Mutating a nanobody against the chemotaxis protein CheY

The surface this nanobody covered on CheY, the bacterial chemotaxis response regulator, was a mostly helical patch, with exposed tryptophan, valine, alanine and methionine side chains bordered by charged and polar residues. All structures and effects described here came from computation, and none was measured in an experiment.

CheY sequence: MPINKVLVVDDSPTELANIESIVSDAGCLVLTATNGQEALTKAKTEKPDLIFLDIVMPDQDGFSTCRELAGDTDTKNIPVVFVTSKNQKADRVWAQMQGAKGYITKPYSSNEIIDQIKSFQ

Starting nanobody: QVQLAESGGGLVQPGGSLRLSCSASGGSFVSSIMGWYRQAPGKQRELVASIGPEEYKGTNYADSVKGRFTISRDNVEKRVYLEMNNLKPEDTAVYYCNAFLDDDEYWGQGTQVTVSS

This is the structural model for those sequences.
């Protein structure tokens, strides 16, 4: 399925703006969320084709958000790619066990984001 | 050196219960990913349940065991448990404790669980 609508999730305004710009320049419609609950709501109502998700967020972290997305029939088929400062091998292993389809560590290049989008086309 | 030791296996009738325990020594237990895998004769080893680092408080289960098995951890005693209820003959396998900690993966020696009438 082509990737046209992308949800980007990060509680940092600077990080959100950066990834939004890259995804928009790649030709996708971009939705934003600043926390896990907003991400869950928008995933359900807006039905994006791909989610870029930070792990470190207040209240509900990205791992928990990813598990909830995977457990809901309305959102379980949406690929989730983490984009995060968590860079330990254990973080990648746990992400995979939560159902994540990709893992990008900060700092990242524009090409890393673009390549992930292409991998789901 | 990290070492894992399983206990609690045995023979049980269908519908019965068992509690597996795995003690961990060495390494940073609180930050570990702990899990239980099983392997029946002639089959591939499969994930049964996993529990994430204490910081993230998450668990995963194989579909075949959801609602019947519960994984938990005790960070003070450095143990992980698998509570197995409503056991079925297809649960018969060697159960292995698994840990991912200090950037390495570790396995216990396994404990036999046999569900037979």

Numbering is sequential along each chain, with no antibody scheme, and target residues are marked as CheY's. At the start, the binder's I33 in CDR1 lay against CheY A90, V93 and W94. In CDR2, P53 met CheY W94, while Y56 rested on CheY F63 and hydrogen-bonded to CheY K86. Framework N60 bonded to the backbone of CheY M97, and F100 in CDR3 covered CheY K89, A90 and V93. Each candidate was made from, and compared with, the best design so far, called the parent sequence.

In silico, S32M+G52P+D103N lowered the predicted affinity for CheY. Position 32 had no stable contact before or after. P52 settled against CheY W94, which glycine had only grazed, and N103 turned a faint contact into a hydrogen bond to the CheY K89 backbone. These contacts looked helpful and did not explain the loss.

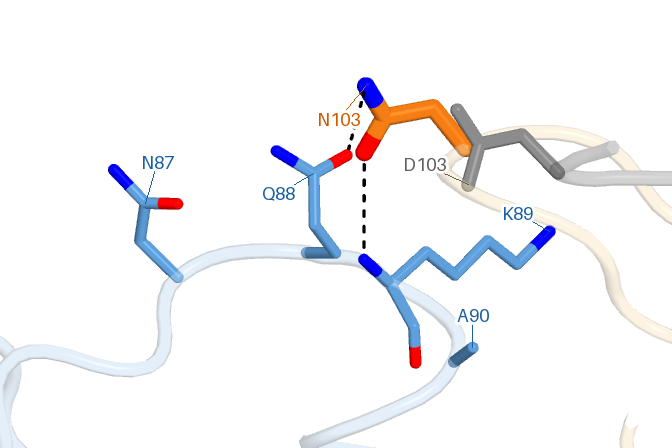
D103N beside CheY Q88, K89 and A90, with the old side chain gray, the new one orange and target residues blue. Dashes in these pictures mark polar contacts in a single prediction; the discussion ignores those that don't recur across predictions.

Due to S50M+G52Y, the modelled interaction was badly undermined, and no reliable binding pose emerged. Both small CDR2 residues had lightly brushed CheY W94, and S50 also CheY M97, so there may have been too little room to enlarge them together.

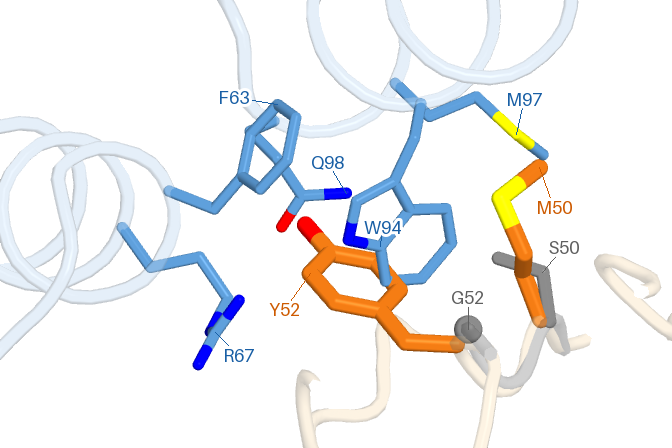
G52Y and S50M overlaid on the parent's pose, near CheY W94 and M97.

The predicted consequence of G52L+F100Q+D103E was greatly weakened binding. The nanobody could not be placed with confidence. Leucine might have crowded CheY W94, while glutamine put a polar amide where F100 had covered the nonpolar CheY A90 and V93.

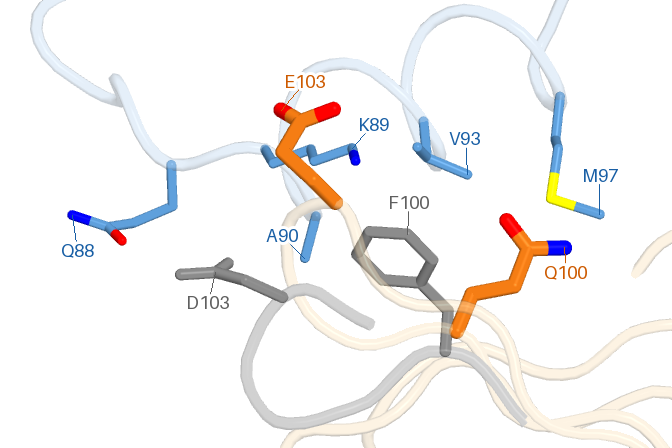
F100Q and D103E overlaid on the parent's pose, near CheY Q88, K89, A90 and V93.

Grafting I51V+G58V+F100I onto the parent sequence sharply loosened its computed grip, leaving no dependable structure. I51 had skimmed CheY W94, and G58 had skimmed CheY R67 and W94. Glycine allows backbone shapes that valine resists, which offered one explanation, though the three mutations were not separated.

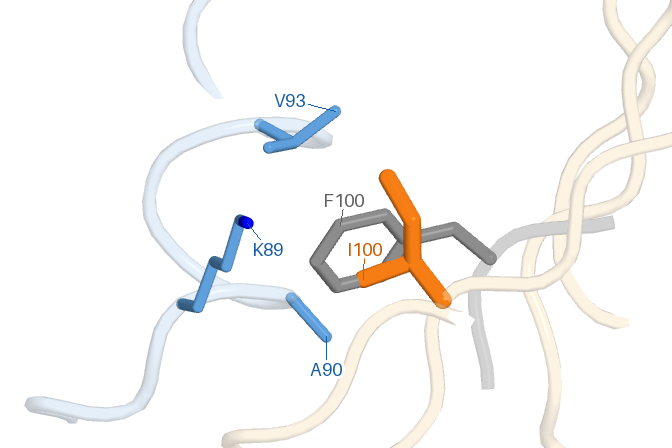
F100I with CheY K89, A90 and V93.

Adding G52I+D103W to the binder made predicted binding far weaker, with the pose unresolved. Both mutations put bulk where contact had been slight, at position 52 beside CheY W94 and at 103 beside CheY Q88, K89 and A90. Slight contact need not mean spare room.

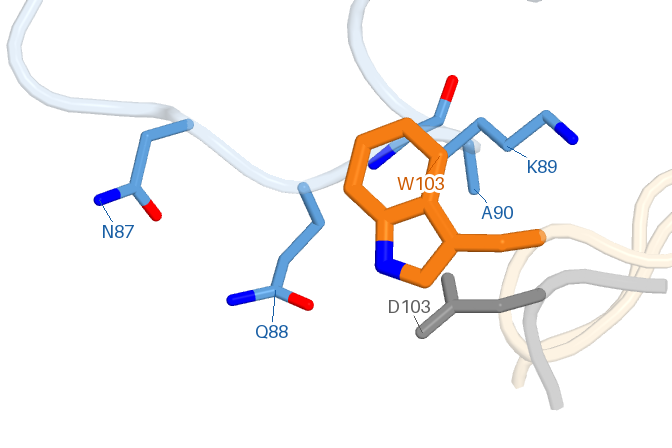
D103W overlaid on the parent's pose, near CheY N87, Q88, K89 and A90.

The outcome of S50Y+Y56M+G58T+F100Y was a large predicted loss of binding, without a trustworthy pose. Methionine lacked the hydroxyl that Y56 could offer CheY K86, and the other three mutations all enlarged residues facing the target. The starting design remained the parent sequence.

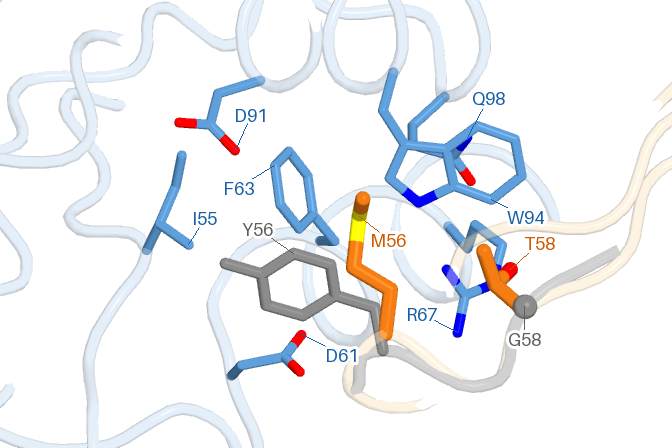
Y56M and G58T overlaid on the parent's pose, near CheY F63, R67 and W94.

In silico, G52P+D102G+D103N raised the expected affinity, and this candidate became the parent sequence. P52 pressed against CheY W94, and N103 lay on CheY Q88 while bonding to the CheY K89 backbone. D102 had made no lasting contact, but G102 hydrogen-bonded main chain to main chain with CheY K89 and A90. Elsewhere, S50 closed onto CheY M97, and N60 and the T59 backbone bonded to CheY R67. The first candidate had also carried G52P+D103N, so the difference lay in adding D102G, omitting S32M, or both. Glycine plausibly let CDR3 approach the target's backbone more closely.

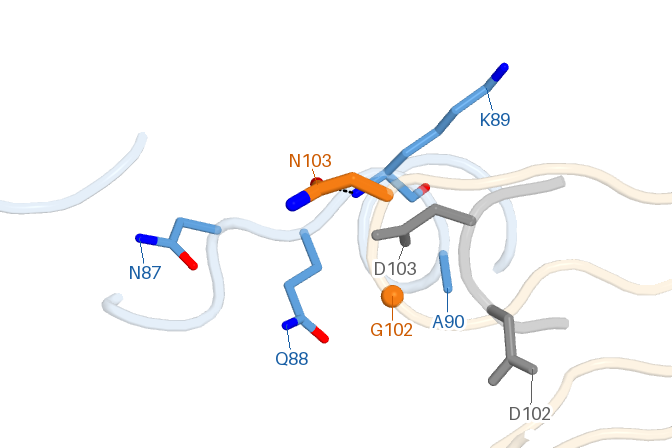
D103N and D102G with CheY N87, Q88, K89 and A90.

Due to G58L+N103E, the predicted interaction was severely undermined, and the binder had no settled position. Glutamate replaced the amide that had bonded to the CheY K89 backbone with a group unable to donate a hydrogen bond. Leucine may also have strained CDR2 near CheY R67.

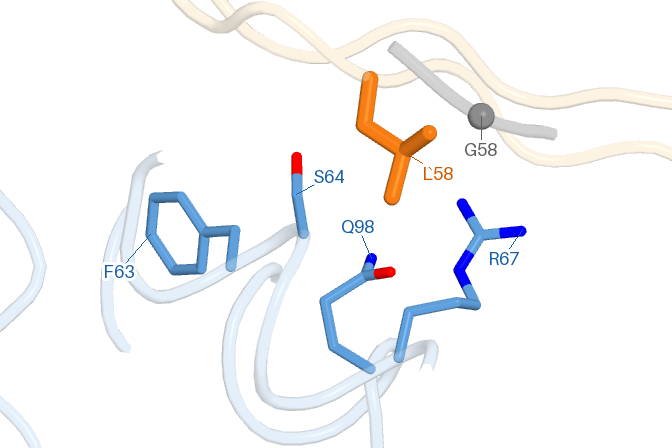
G58L with CheY F63, S64, R67 and Q98.

The consequence of I33T+Y56F+G102W was much weaker computed binding, with no credible pose. Threonine made the contact with CheY A90, V93 and W94 more polar, phenylalanine dropped the hydroxyl near CheY K86, and tryptophan added bulk where the two backbones had met. Any of these could have contributed.

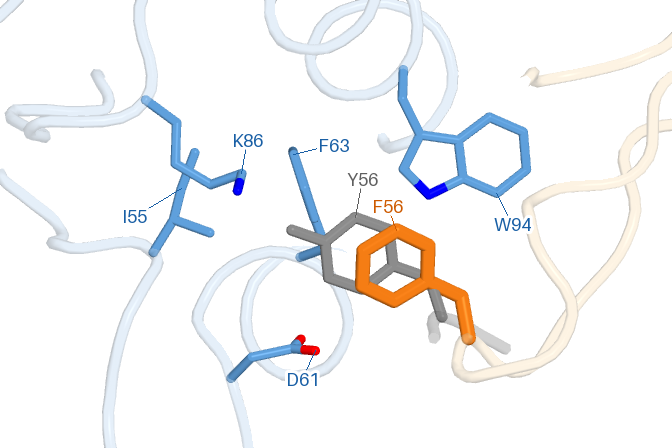
Y56F overlaid on the parent's pose, near CheY D61, F63 and K86.

Grafting G58S+G102V onto the parent sequence greatly loosened its predicted hold, and the new contacts could not be established. Both mutations removed a glycine, one near CheY R67 and one bonded to CheY K89 and A90. This suggested that at least one site needed glycine's size or flexibility.

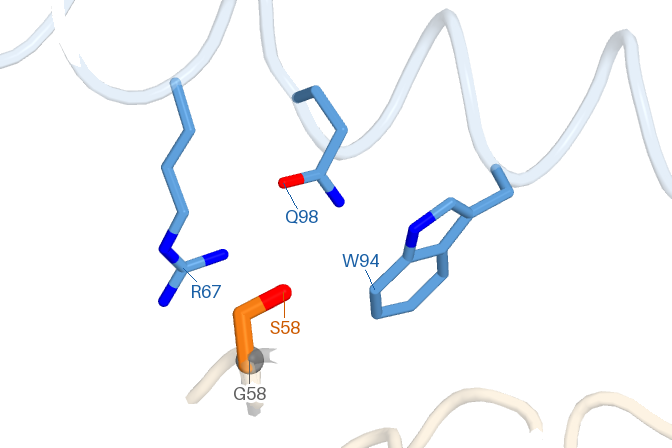
G58S overlaid on the parent's pose, near CheY R67, W94 and Q98.

Adding I51E+K57R+N103T made modelled binding much weaker and left the docking uncertain. I51 and K57 had hardly reached CheY W94, but a charge in place of isoleucine might have disturbed the nanobody's own packing. Threonine may also have failed to reproduce N103's bond to CheY K89.

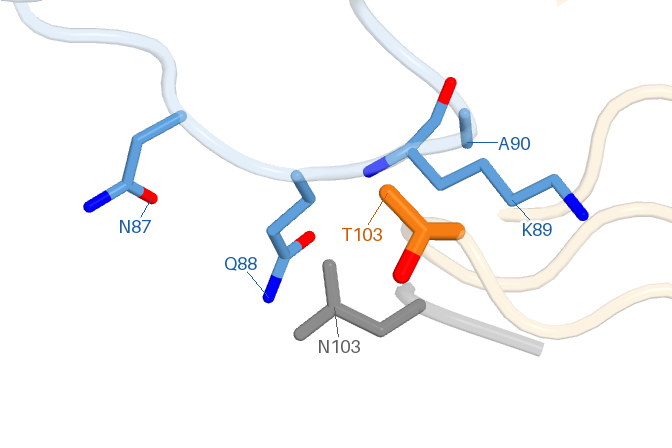
N103T overlaid on the parent's pose, near CheY Q88, K89 and A90.

The outcome of I33V+S50I+P52I+N103I was a steep loss of predicted binding, with no clear pose. The first three mutations reshaped the surface over CheY A90, V93, W94 and M97, and the fourth removed a hydrogen-bonding amide. Hydrophobic character alone was apparently not enough for this patch.

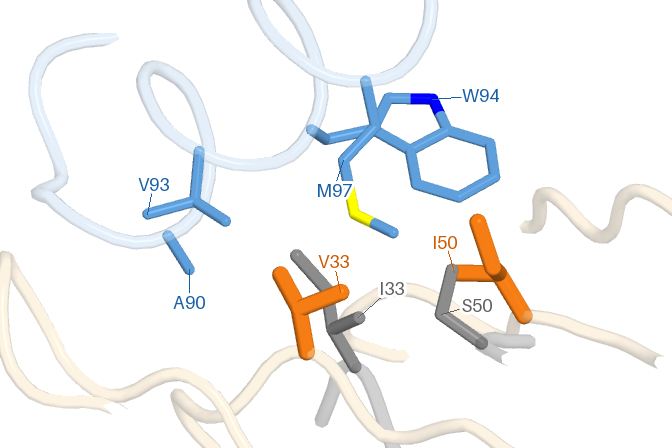
I33V and S50I with CheY A90, V93, W94 and M97.

In silico, P52M+Y56V+F100I+G102M lowered the expected affinity drastically and gave no reliable complex. This candidate gave up the proline against CheY W94, the tyrosine spanning CheY D61, F63 and K86, and the glycine against the target's backbone. With so much altered, it said little about F100I itself.

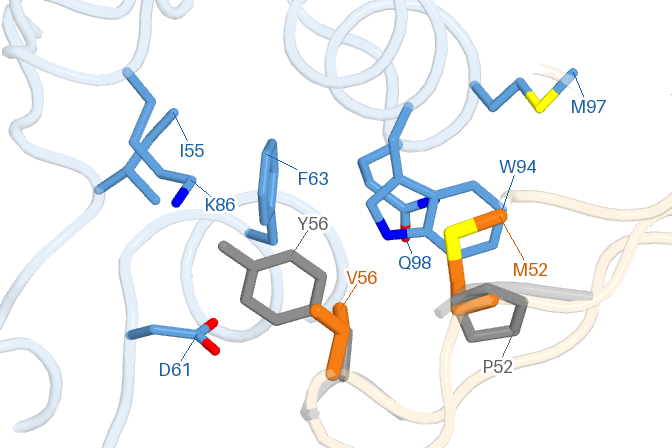
Y56V and P52M overlaid on the parent's pose, near CheY F63, K86 and W94.

Due to E55Y+G102D, the computed interaction was heavily undermined, although a pose was still available. E55 had formed a salt bridge with CheY K86, whereas Y55 only brushed CheY D91. Restoring D102 erased the backbone bonding to CheY K89 and A90. Y56 lost CheY D61 and K86 and bonded to CheY D91 instead, S50 left CheY M97, and N103 gained packing against CheY K89. Both loops had lost polar anchors, so neither mutation could take the blame alone.

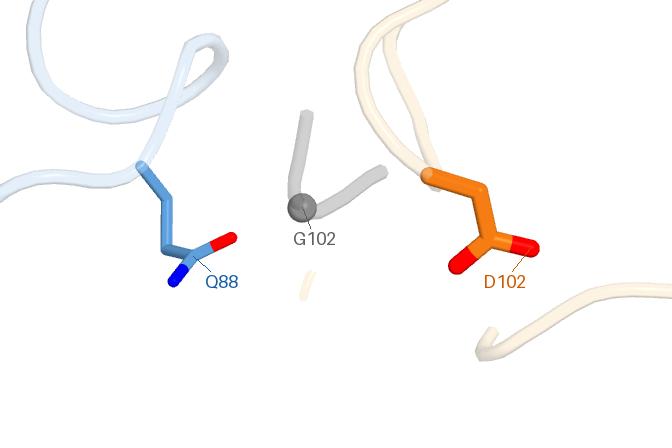
G102D with CheY Q88.

The consequence of F100P+N103E was far weaker predicted binding, without a convincing placement. Proline removed the aromatic cover over CheY K89, A90 and V93 and may have distorted the backbone leading to G102. Glutamate again replaced the amide beside CheY Q88.

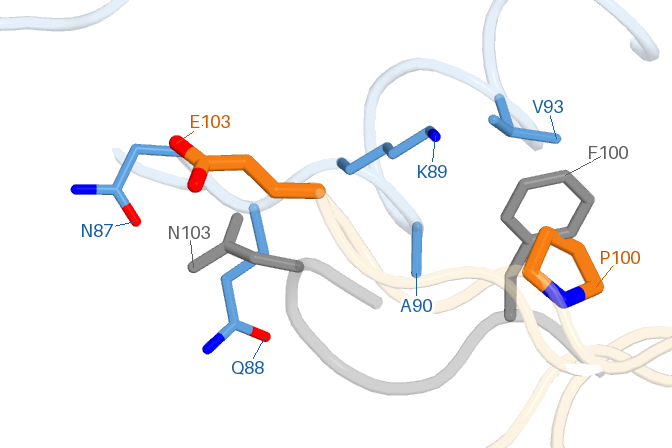
F100P and N103E overlaid on the parent's pose, near CheY Q88, K89, A90 and V93.

Grafting S50R+I51F+Y56L+N103D onto the parent sequence loosened its modelled grip. R50 reached across CheY W94 and M97 and bonded to the latter's backbone, so a long side chain could fit there. F51 stayed marginal, L56 lay on CheY F63 and W94 without tyrosine's bond to CheY K86, and D103 traded the bond to the CheY K89 backbone for a salt bridge with that lysine.

Around them, I33 and F100 gained CheY M97, but I33 lost CheY A90, N60 lost its hydrogen bonds, and E55 came close to the like-charged CheY D91. The new contacts apparently did not repay those costs.

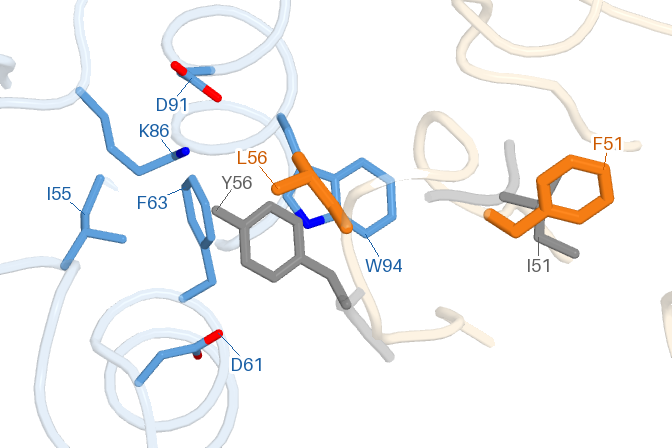
Y56L and I51F with CheY F63, K86, D91 and W94.

Adding G58S+T59S+G102V+N103S made predicted binding far weaker, and no firm pose was found. It repeated the earlier pair of glycine replacements, and smaller residues at 59, beside CheY R67, and at 103, beside CheY Q88, did not rescue them.

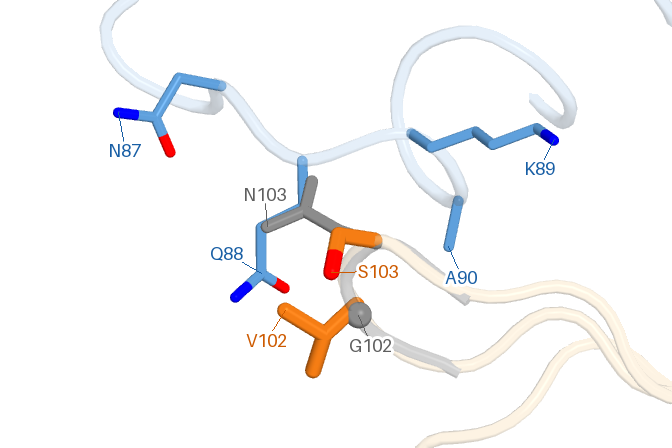
G102V and N103S overlaid on the parent's pose, near CheY Q88, K89 and A90.

The outcome of V30I+M34L+K57S+F100I was a predicted gain in binding, and all four mutations entered the parent sequence. Positions 30 and 34 had no persistent target contact before or after, and S57, like the lysine, only grazed CheY W94. I100 kept the packing on CheY A90 and V93 but not on CheY K89, and N60 lost its bonds to CheY R67 and M97. The contacts did not account for the gain. They did suggest that an aliphatic residue could serve at 100, although F100I had appeared in two much poorer candidates.

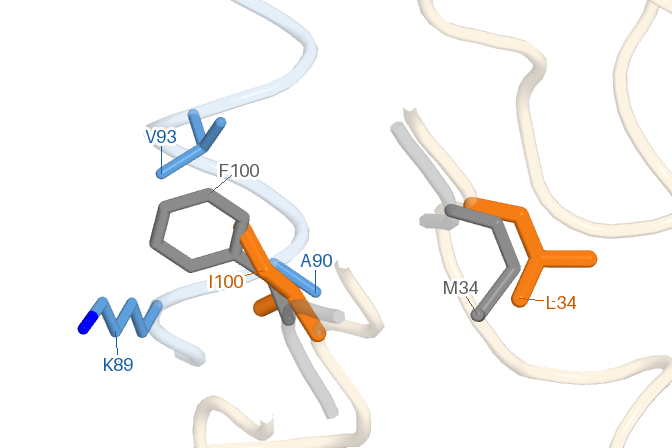
F100I and M34L, shown with CheY K89, A90 and V93.

In silico, I33L+E54V raised the predicted affinity, and both mutations were kept. L33 covered CheY A90, V93 and W94 as isoleucine had, position 54 remained without a stable contact, and N60 gained packing against CheY W94. Leucine may have fitted the helix better, or removing a charge may have helped CDR2, but neither was tested alone.

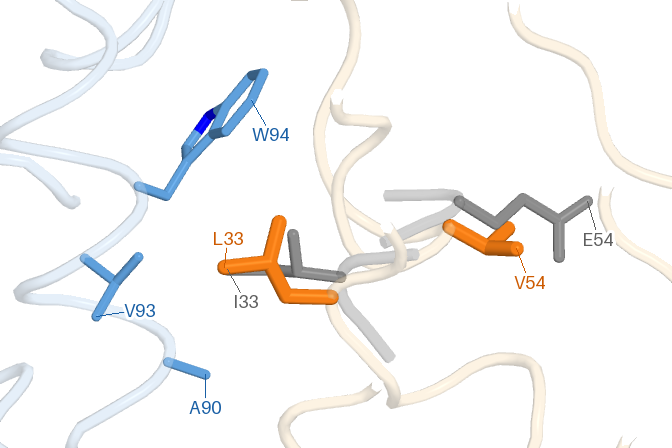
I33L and E54V, shown with CheY A90, V93 and W94.

That candidate was the best overall, with predicted binding far better than the start. It carried V30I+I33L+M34L+G52P+E54V+K57S+F100I+D102G+D103N.

Final nanobody: QVQLAESGGGLVQPGGSLRLSCSASGGSFISSLLGWYRQAPGKQRELVASIPPVEYSGTNYADSVKGRFTISRDNVEKRVYLEMNNLKPEDTAVYYCNAILGNDEYWGQGTQVTVSS

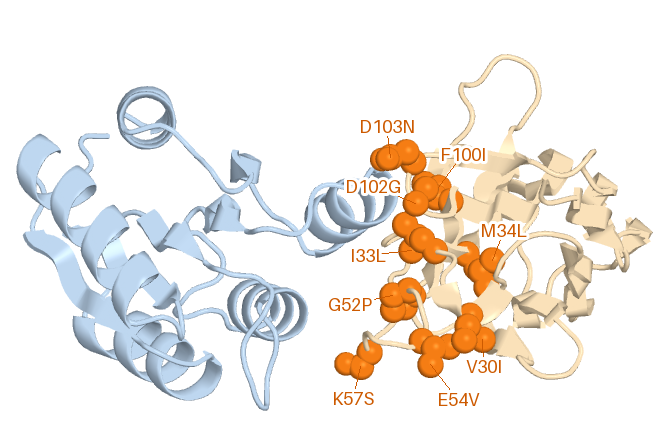
The whole final complex, with CheY pale blue, the nanobody pale orange and side chains that differ from the start as orange spheres.

Overall, the predictions favored a closely fitted nonpolar cover for the CheY helix. In the final model, L33 lay on CheY A90, V93 and W94, P52 on CheY W94, and I100 on CheY A90 and V93, here reaching CheY K89 too. L47, S50 and N60 gathered around CheY M97.

At the edges they favored specific polar partners. Acidic E55 and aromatic Y56 held CheY K86, with Y56 also on CheY F63, and small, polar S57 bonded to CheY S64 and, through its own backbone, to CheY R67. In CDR3, glycine at 102 and asparagine at 103 engaged the backbone around CheY K89, while E105 paired with its charge.

The predictions disfavored candidates that put large side chains at 52, replaced G58 or G102, or gave up E55, Y56 or N103. Because every mutation came in combination with others, these were patterns across candidates, and the cost of each single change remained uncertain.